The target was a DUF2927 domain-containing protein from Paracoccaceae.

Target sequence: MIWRAIVLWLAFSNHAVAQEFLRTDVALSDDDFYNLVACAAPPGGECAKSIVRWPKDTLTIGITKMERAYLGGKKTRAEASLTRAVDEINAANSGIQLTRNDSAPDIAILFLDIPSRSQIKGSGFNVLEGTPISGAGVRVFAKDGVILKAVIIFTTGLQKRAYESAMLEEITQGLGLLTDIGGAYYESRSIFSQSSNALTKLGKQDIMALGRHYPAR

Starting minibinder sequence: MTKEEKKLKKLAEKIYKEKKPELMEIGNITPFLIKVREEYEDKFSEEQIEILMGFLENLVLTPYN

The two are predicted to dock like this:
């Protein structure tokens, strides 16, 4: 009973989690936008997930693993993309700031030698091993509404040209804004767009959502 | 699982139950785990402390989703 119940729940949750996006064809109000990205609420609807936040104003972020497949041009692009994403988040005038520190950071970034659309392998986190990943992804660990760790993973299948957009997206989602937006309207307007990797800056409502999640002083 | 591993797992469960309020107060898994390792590392071999900390890590890491 317990094992079968766990499997059914995981299969149900894995399907929903693997395609965590909500569709809209039109602009959302700021309230609907925030509730969509923060707690998977359909427009005008209720939260399907709990809201989670980091419990502090300054977080460390760093690269803790980079496998040999990334040495050279990918490593150079990864460092530049991380720097630019940190600058973008810090310039958003929210109540949260990021500081680079590769030693046991709050947000750990791993560049693993695995193909896109595969299973995580070599992360060093048993709970992540064998779980699916697309080109890049973030995993957030939380208890009682409090984020305690985030892990960002890149795959070798992600092209260098996508590093800047992917880095910014995964970092922003690692702050607790974890739901993607489906549909064409936000493809050029929000880093949370499921179908676009073109944006290298936070959109207007992305900045609004970050400020609501972490109010500035 | 060996008899020793079962004992270390039970200890990790005891530590987590007793120290969860401290974890939530610190608000970061990494410094919490470092602090617990420092408290226990002189009481165990390197192999034993790695096993203990592995069980504790599994208890504190709860994926969102």
């Amino acid at each position: 009973m317990i094992w079968r119940a766990i499997v059914l729940w995981l299969a149900f949750s894995n399907h929903a989690v693997a395609q965590e996006f909500l569709r809209t064809d039109v602009a959302l109000s700021d309230d609907d936008f925030y509730n969509l990205v923060a707690c998977a609420a359909p427009p005008g609807g209720e939260c399907a997930k709990s809201i989670v936040r980091w419990p502090k104003d300054t977080l460390t972020i760093g690269i803790t693993k980079m496998e040999r497949a990334y040495l050279g041009g990918k490593k150079t692009r990864a460092e530049a993309s991380l720097t630019r994403a940190v600058d973008e988040i810090n310039a958003a005038n929210s109540g949260i700031q990021l500081t680079r520190n590769d030693s046991a950071p709050d947000i750990a970034i791993l560049f693993l030698d695995i193909p896109s659309r595969s299973q995580i392998k070599g992360s060093g986190f048993n709970v992540l091993e064998g779980t699916p990943i697309s080109g890049a992804g973030v995993r957030v660990f939380a208890k009682d509404g409090v984020i305690l760790k985030a892990v960002i993973i890149f795959t070798t299948g992600l092209q260098k040209r996508a590093y800047e957009s992917a880095m910014l997206e995964e970092i922003t989602q690692g702050l607790g804004l974890l739901t993607d937006i489906g549909g064409a309207y936000y493809e050029s307007r929000s880093i949370f767009s499921q179908s676009s990797n073109a944006l290298t800056k936070l959109g207007k409502q992305d900045i609004m959502a970050l400020g609501r999640h972490y109010p500035a002083r | 699982m060996t008899k020793e591993e079962k004992k270390l797992k039970k200890l990790a469960e005891k530590i987590y139950k007793e120290k969860k309020p401290e974890l939530m107060e610190i608000g970061n898994i990494t410094p919490f785990l470092i602090k617990v390792r420092e408290e226990y590392e002189d009481k165990f071999s390197e192999e034993q402390i790695e096993i203990l900390m592995g069980f504790l890590e599994n208890l504190v890491l709860t994926p969102y989703n």

Computation, not experiment, underlies every structure and every effect on binding reported here.

The first variant carried E57Y in the binder's third helix. The starting design could not be placed reliably on the target, so E57 had no assignable partners. With this change, contact with the target was predicted to weaken. The variant's placement was also uncertain, leaving no contacts to explain the result, and the starting sequence remained the working design.

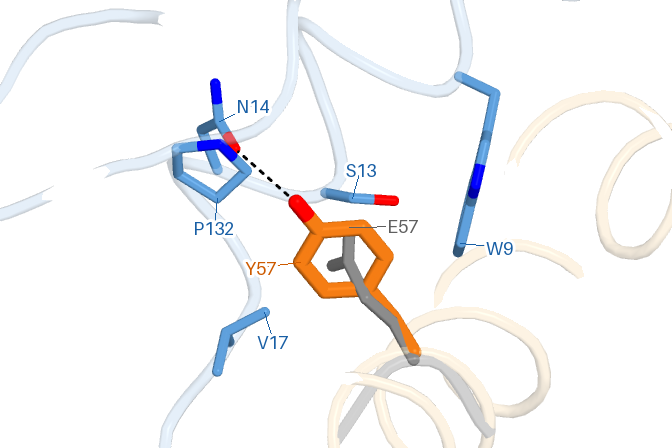
E57Y near target W9, S13, N14 and V17, with the old binder overlaid on the new pose, the old side chain gray, the new one orange and target residues blue. Throughout, dashed lines are the polar contacts of just the one model drawn; a bond that most other predictions lack is treated as absent in the text.

K20Y replaced a first-helix lysine that likewise had no assignable partners. Predicted affinity was greatly improved. The binder now adopted a defined position, in which Y20 lay against target K143 and hydrogen-bonded to target D144. Tyrosine probably suited this pair because its ring could rest on the lysine's hydrocarbon stem while its hydroxyl reached the aspartate. This became the working design.

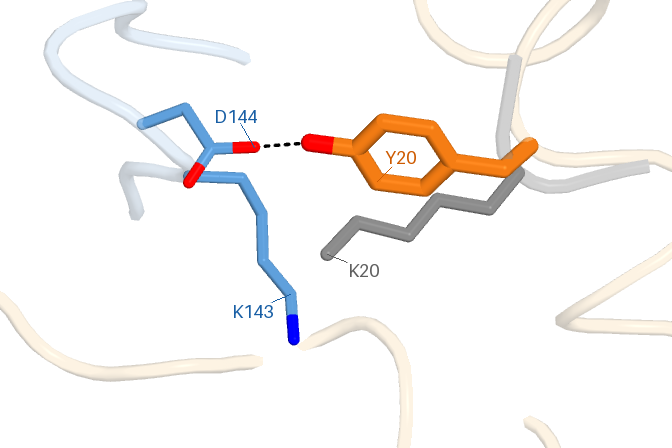
K20Y beside target K143 and D144.

L23I, I29W, L61V and Y64F were made together. Binder L23 and I29 had both touched target L148, L61 had met target F125, V127 and F141, and Y64 had lain among target K49, S50, V52, V140 and L178. The variant was expected to bind far more weakly than the working design. No dependable binding arrangement remained, and the loss could not be assigned to any one change from this variant alone.

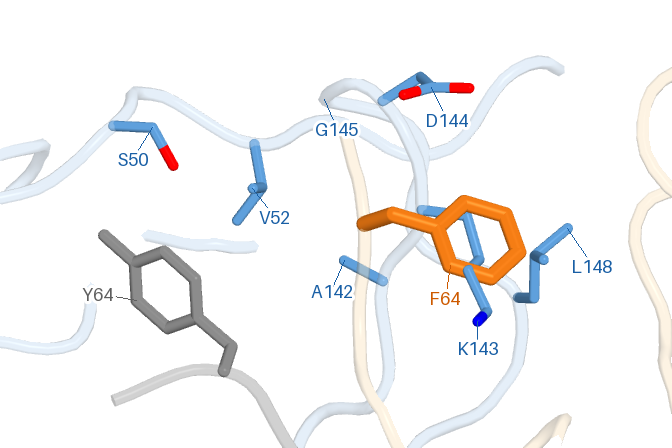
Y64F overlaid on the earlier design's pose, with target S50, V52, A142 and K143.

N65Q lengthened the binder's terminal residue, which had only grazed target K49. In modelled binding, it was neither a gain nor a loss. Glutamine brushed the same lysine just as lightly, consistent with a peripheral position, and was not kept.

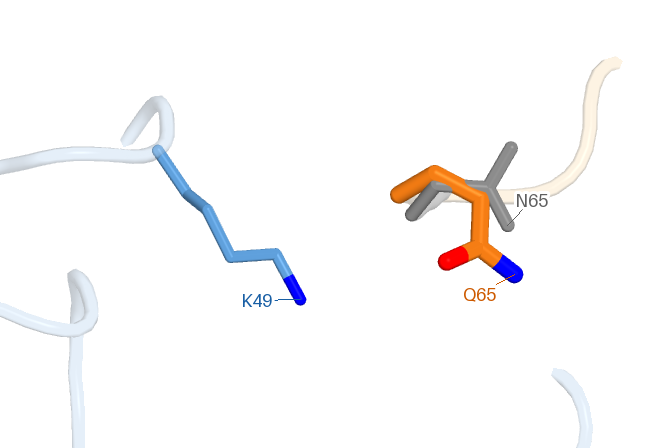
N65Q beside target K49.

T62I altered the binder's C-terminal loop, where threonine had paired its backbone with target A142 and had both touched and hydrogen-bonded to target K143. By computation, the change neither helped nor hurt binding. Isoleucine preserved the backbone bond, while contacts with K143 disappeared here and at binder Y16 and L59. Those contacts apparently contributed little on balance. The working design retained threonine.

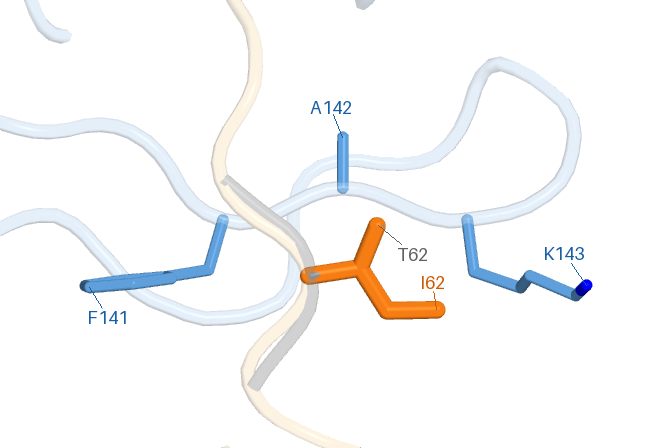
T62I with target F141, A142 and K143.

The next variant combined G27R, N28R, I29M and T62I. The original residues had formed hydrogen bonds with the target: G27 with K56, N28 with A104 and D106, I29 with L148, and T62 with A142 and K143. When these changes were applied, the predicted interaction weakened sharply, and the binder lost its defined position. Adjacent arginines may have crowded the loop or been repelled by target K56, although neither was examined alone.

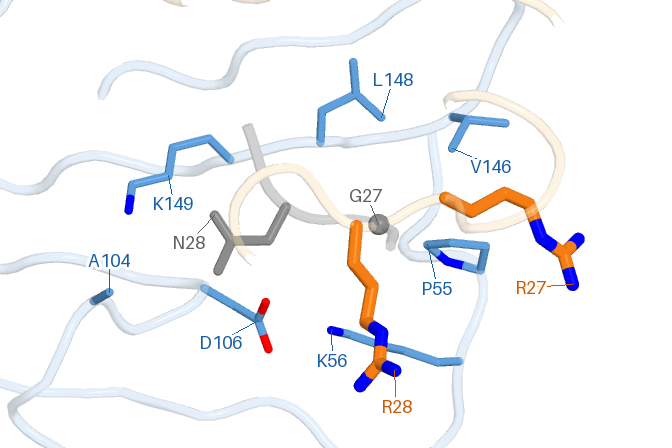
G27R and N28R near target K56, A104 and D106.

I29G removed a side chain at the start of the binder's second helix, where isoleucine had rested against target L148 and K149 and bonded to the L148 backbone. Computed affinity improved. Glycine kept the backbone bond, and new contacts joined binder I26 to target K56, binder N28 to target D106, and binder L61 to target K149. Meanwhile, binder Y16 and Y20 lost contacts with target K143. Removing bulk plausibly let the neighbouring backbone settle closer to the target. The change was carried forward.

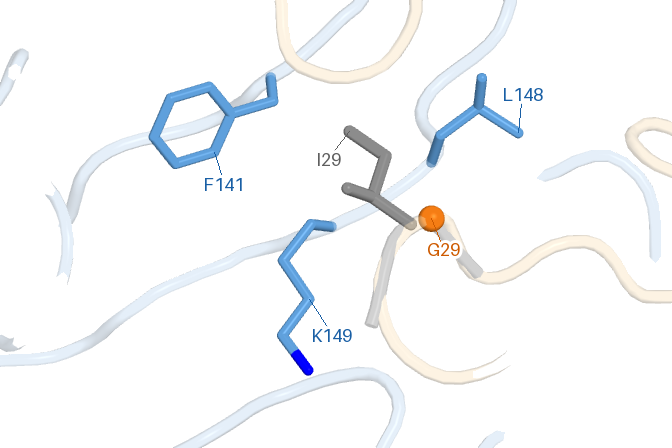
I29G with target F141, L148 and K149.

Y64F deleted the hydroxyl of a binder tyrosine that had nestled among target K49, V52, V140, A142 and L178. That residue had also hydrogen-bonded to the backbone of target S50 and paired its own backbone with V140. Much weaker binding than in the working design was predicted. The binder could no longer be positioned with confidence. Because the ring was preserved, the hydroxyl and its bond to S50 seemed to be the critical loss.

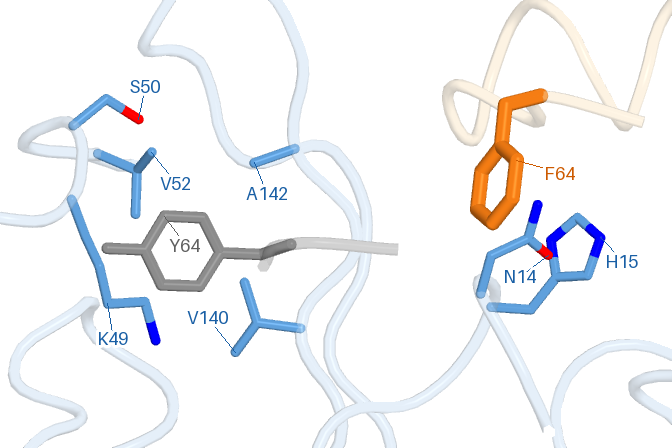
Y64F overlaid on the earlier design's pose, with target K49, S50, V52 and V140.

Y64W put a larger ring system in place of the same tyrosine, with its bonds to target S50 and V140. For predicted binding, this was a large step backward, and no reliable complex emerged. Tryptophan presumably could not reproduce the hydroxyl's bonding geometry and may also have been too bulky. Aromatic character alone appeared insufficient here.

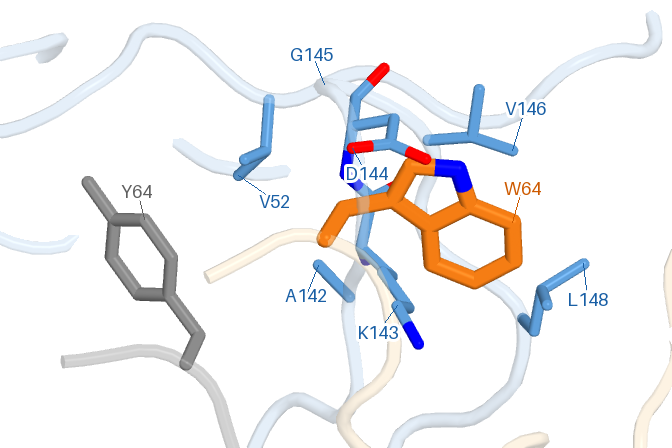
Y64W overlaid on the earlier design's pose, with target V52, A142, K143 and D144.

G29E, L61V, T62V and P63A were introduced at once. Binder G29 and T62 had made backbone bonds to target L148 and A142, while binder L61 and P63 had together covered target F125, V127 and F141. The combination severely hurt modelled binding and left the binder's placement unresolved. Smaller side chains at 61 and 63 may have uncovered the hydrophobic patch, or glutamate may have crowded position 29, but the effects were inseparable.

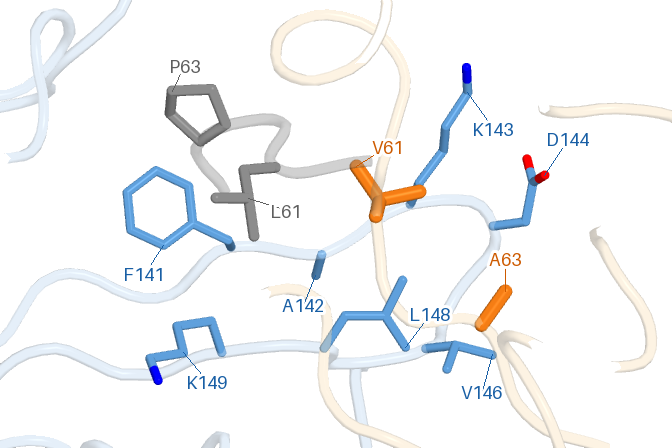
L61V and P63A overlaid on the earlier design's pose, with target F141, A142, L148 and K149.

L61F exchanged the binder leucine that had contacted target F125, F141 and K149. With this change, the interaction was expected to strengthen. Phenylalanine met the same partners, and its broader ring probably fitted the two target aromatics more fully. Elsewhere, the bond from binder Y20 to target D144 reappeared, while binder N28 and Y64 lost packing against target D106 and A142, respectively. F61 entered the working design.

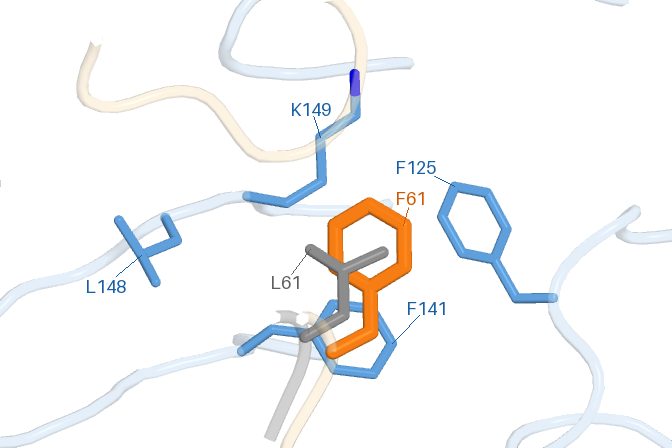
L61F among target F125, F141, L148 and K149.

N65Q was revisited in this background, where the asparagine had leaned on target A16. Predicted affinity was essentially unaltered. Glutamine only skimmed target V17 and K49, again suggesting that the terminus contributed little, and the change was set aside.

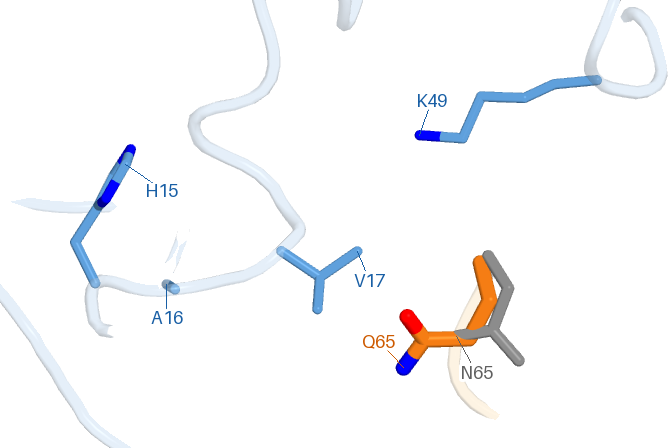
N65Q near target H15, A16, V17 and K49.

Another variant joined L23Y, M24E, T30A and Y64F. Binder L23 and M24 had covered target L148, with M24 also reaching target V146, while T30 and Y64 had hydrogen-bonded to target K149 and S50, respectively. It was predicted to bind far less well than the working design, and it had no trustworthy placement. Y64F had been similarly damaging alone and might have sufficed, so the other changes could not be judged.

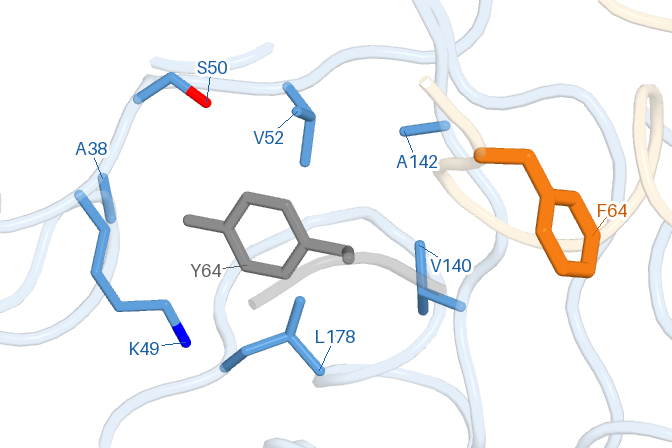
Y64F overlaid on the earlier design's pose, with target S50, V52, V140 and L178.

Y16E placed an acid in the binder's first helix, where tyrosine had made only glancing contact with target K143. In terms of computed binding, it was a major setback, with no well-defined complex. So faint a contact did not explain the result. The tyrosine may instead have supported the binder's own fold.

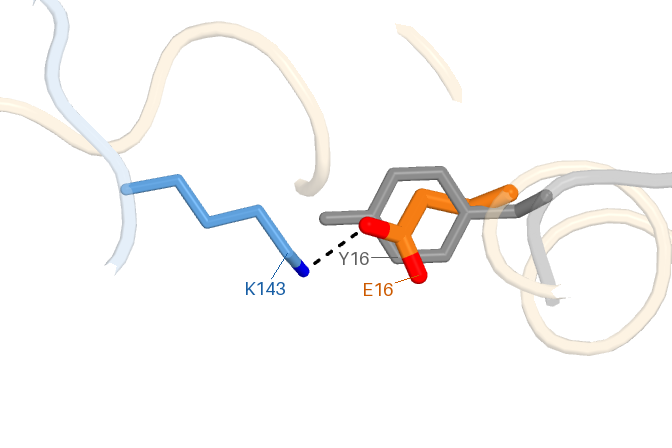
Y16E beside target K143.

Y20F, G27I, G29V and N65F were applied together. Binder Y20 had engaged target K143 and D144, the glycines had bonded through their backbones to target K56 and L148, and N65 had touched target A16. The set greatly harmed predicted binding, and no new contacts could be assigned reliably. Loss of the tyrosine hydroxyl and branched side chains at the closely approaching glycine positions were both plausible causes, though neither was isolated.

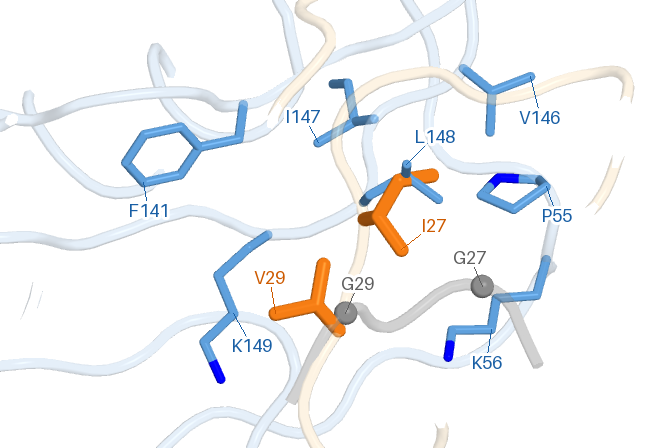
G27I and G29V overlaid on the earlier design's pose, with target K56, V146, L148 and K149.

T30S, P31I, T62I and N65Q formed the next combination. Binder T30 had hydrogen-bonded to target K149, P31 had grazed target A104, T62 had bonded to target A142 and K143, and N65 had rested on target A16. With these changes, modelled contact with the target strengthened. S30 kept the bond to K149 and now also lay against it, while I62 kept its backbone bond and touched K143. I31 and Q65 made only marginal contacts. Binder N28 regained packing against target D106 but lost a bond to target P105. Since T62I and N65Q had been neutral in earlier backgrounds, the gain may have arisen at position 30 or 31, but no variant established this. All four changes were retained.

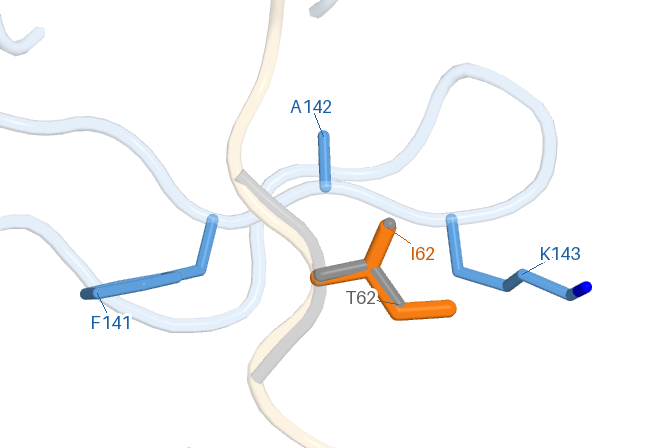
T62I beside target F141, A142 and K143.

Y20P, L23W, N28R and N58A were then combined. Binder Y20 had contacted target K143 and D144, L23 had met target L148, and N28 had bonded to target A104 and D106, whereas N58 had no consistent partner. Expected affinity was badly compromised, and the binder's position became uncertain. Proline could have disrupted the first helix, and the larger residues at 23 and 28 could have displaced existing contacts, but their shares remained unknown.

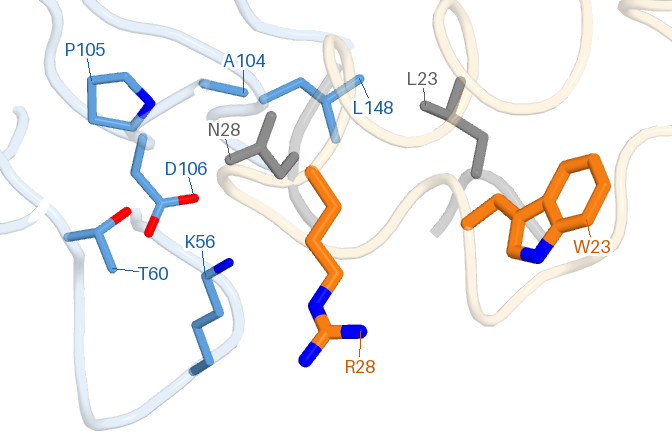
N28R and L23W overlaid on the earlier design's pose, with target K56, A104, D106 and L148.

The best design overall carried K20Y, I29G, T30S, P31I, L61F, T62I and N65Q. It had a confidently modelled interface and was predicted to bind far better than the starting design.

Final sequence: MTKEEKKLKKLAEKIYKEKYPELMEIGNGSIFLIKVREEYEDKFSEEQIEILMGFLENLVFIPYQ

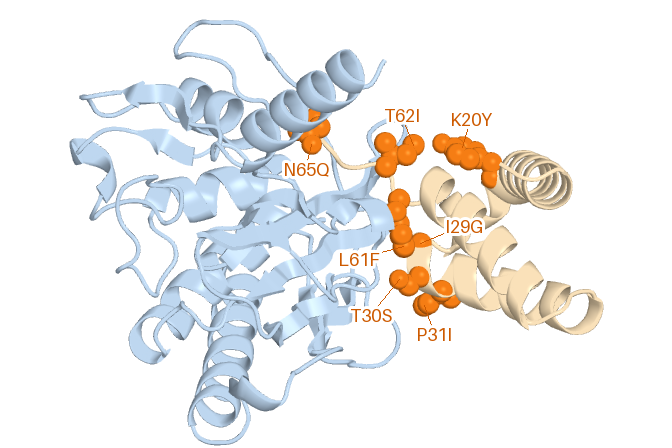
The whole final complex, with the target pale blue, the binder pale orange and side chains that differ from the start as orange spheres.

Taken together, the predictions favored a binder that paired its backbone with the target's strands, through positions 29, 62 and 64 to target L148, A142 and V140. Around these bonds, they favored tyrosine at 20 for target K143 and D144, tyrosine at 64 for the target S50 backbone and nearby hydrophobic residues, and phenylalanine at 61 for target F125 and F141. Glycine was preferred to isoleucine at 29. Binder L23, M24 and P63 supplied further hydrophobic cover, and G27, N28 and S30 supplied hydrogen bonds, although these positions were changed only in combinations. Positions 62 and 65 tolerated isoleucine and glutamine, respectively. The predictions argued most directly against phenylalanine or tryptophan at 64 and glutamate at 16, and more tentatively against bulky or charged replacements across positions 27 to 29.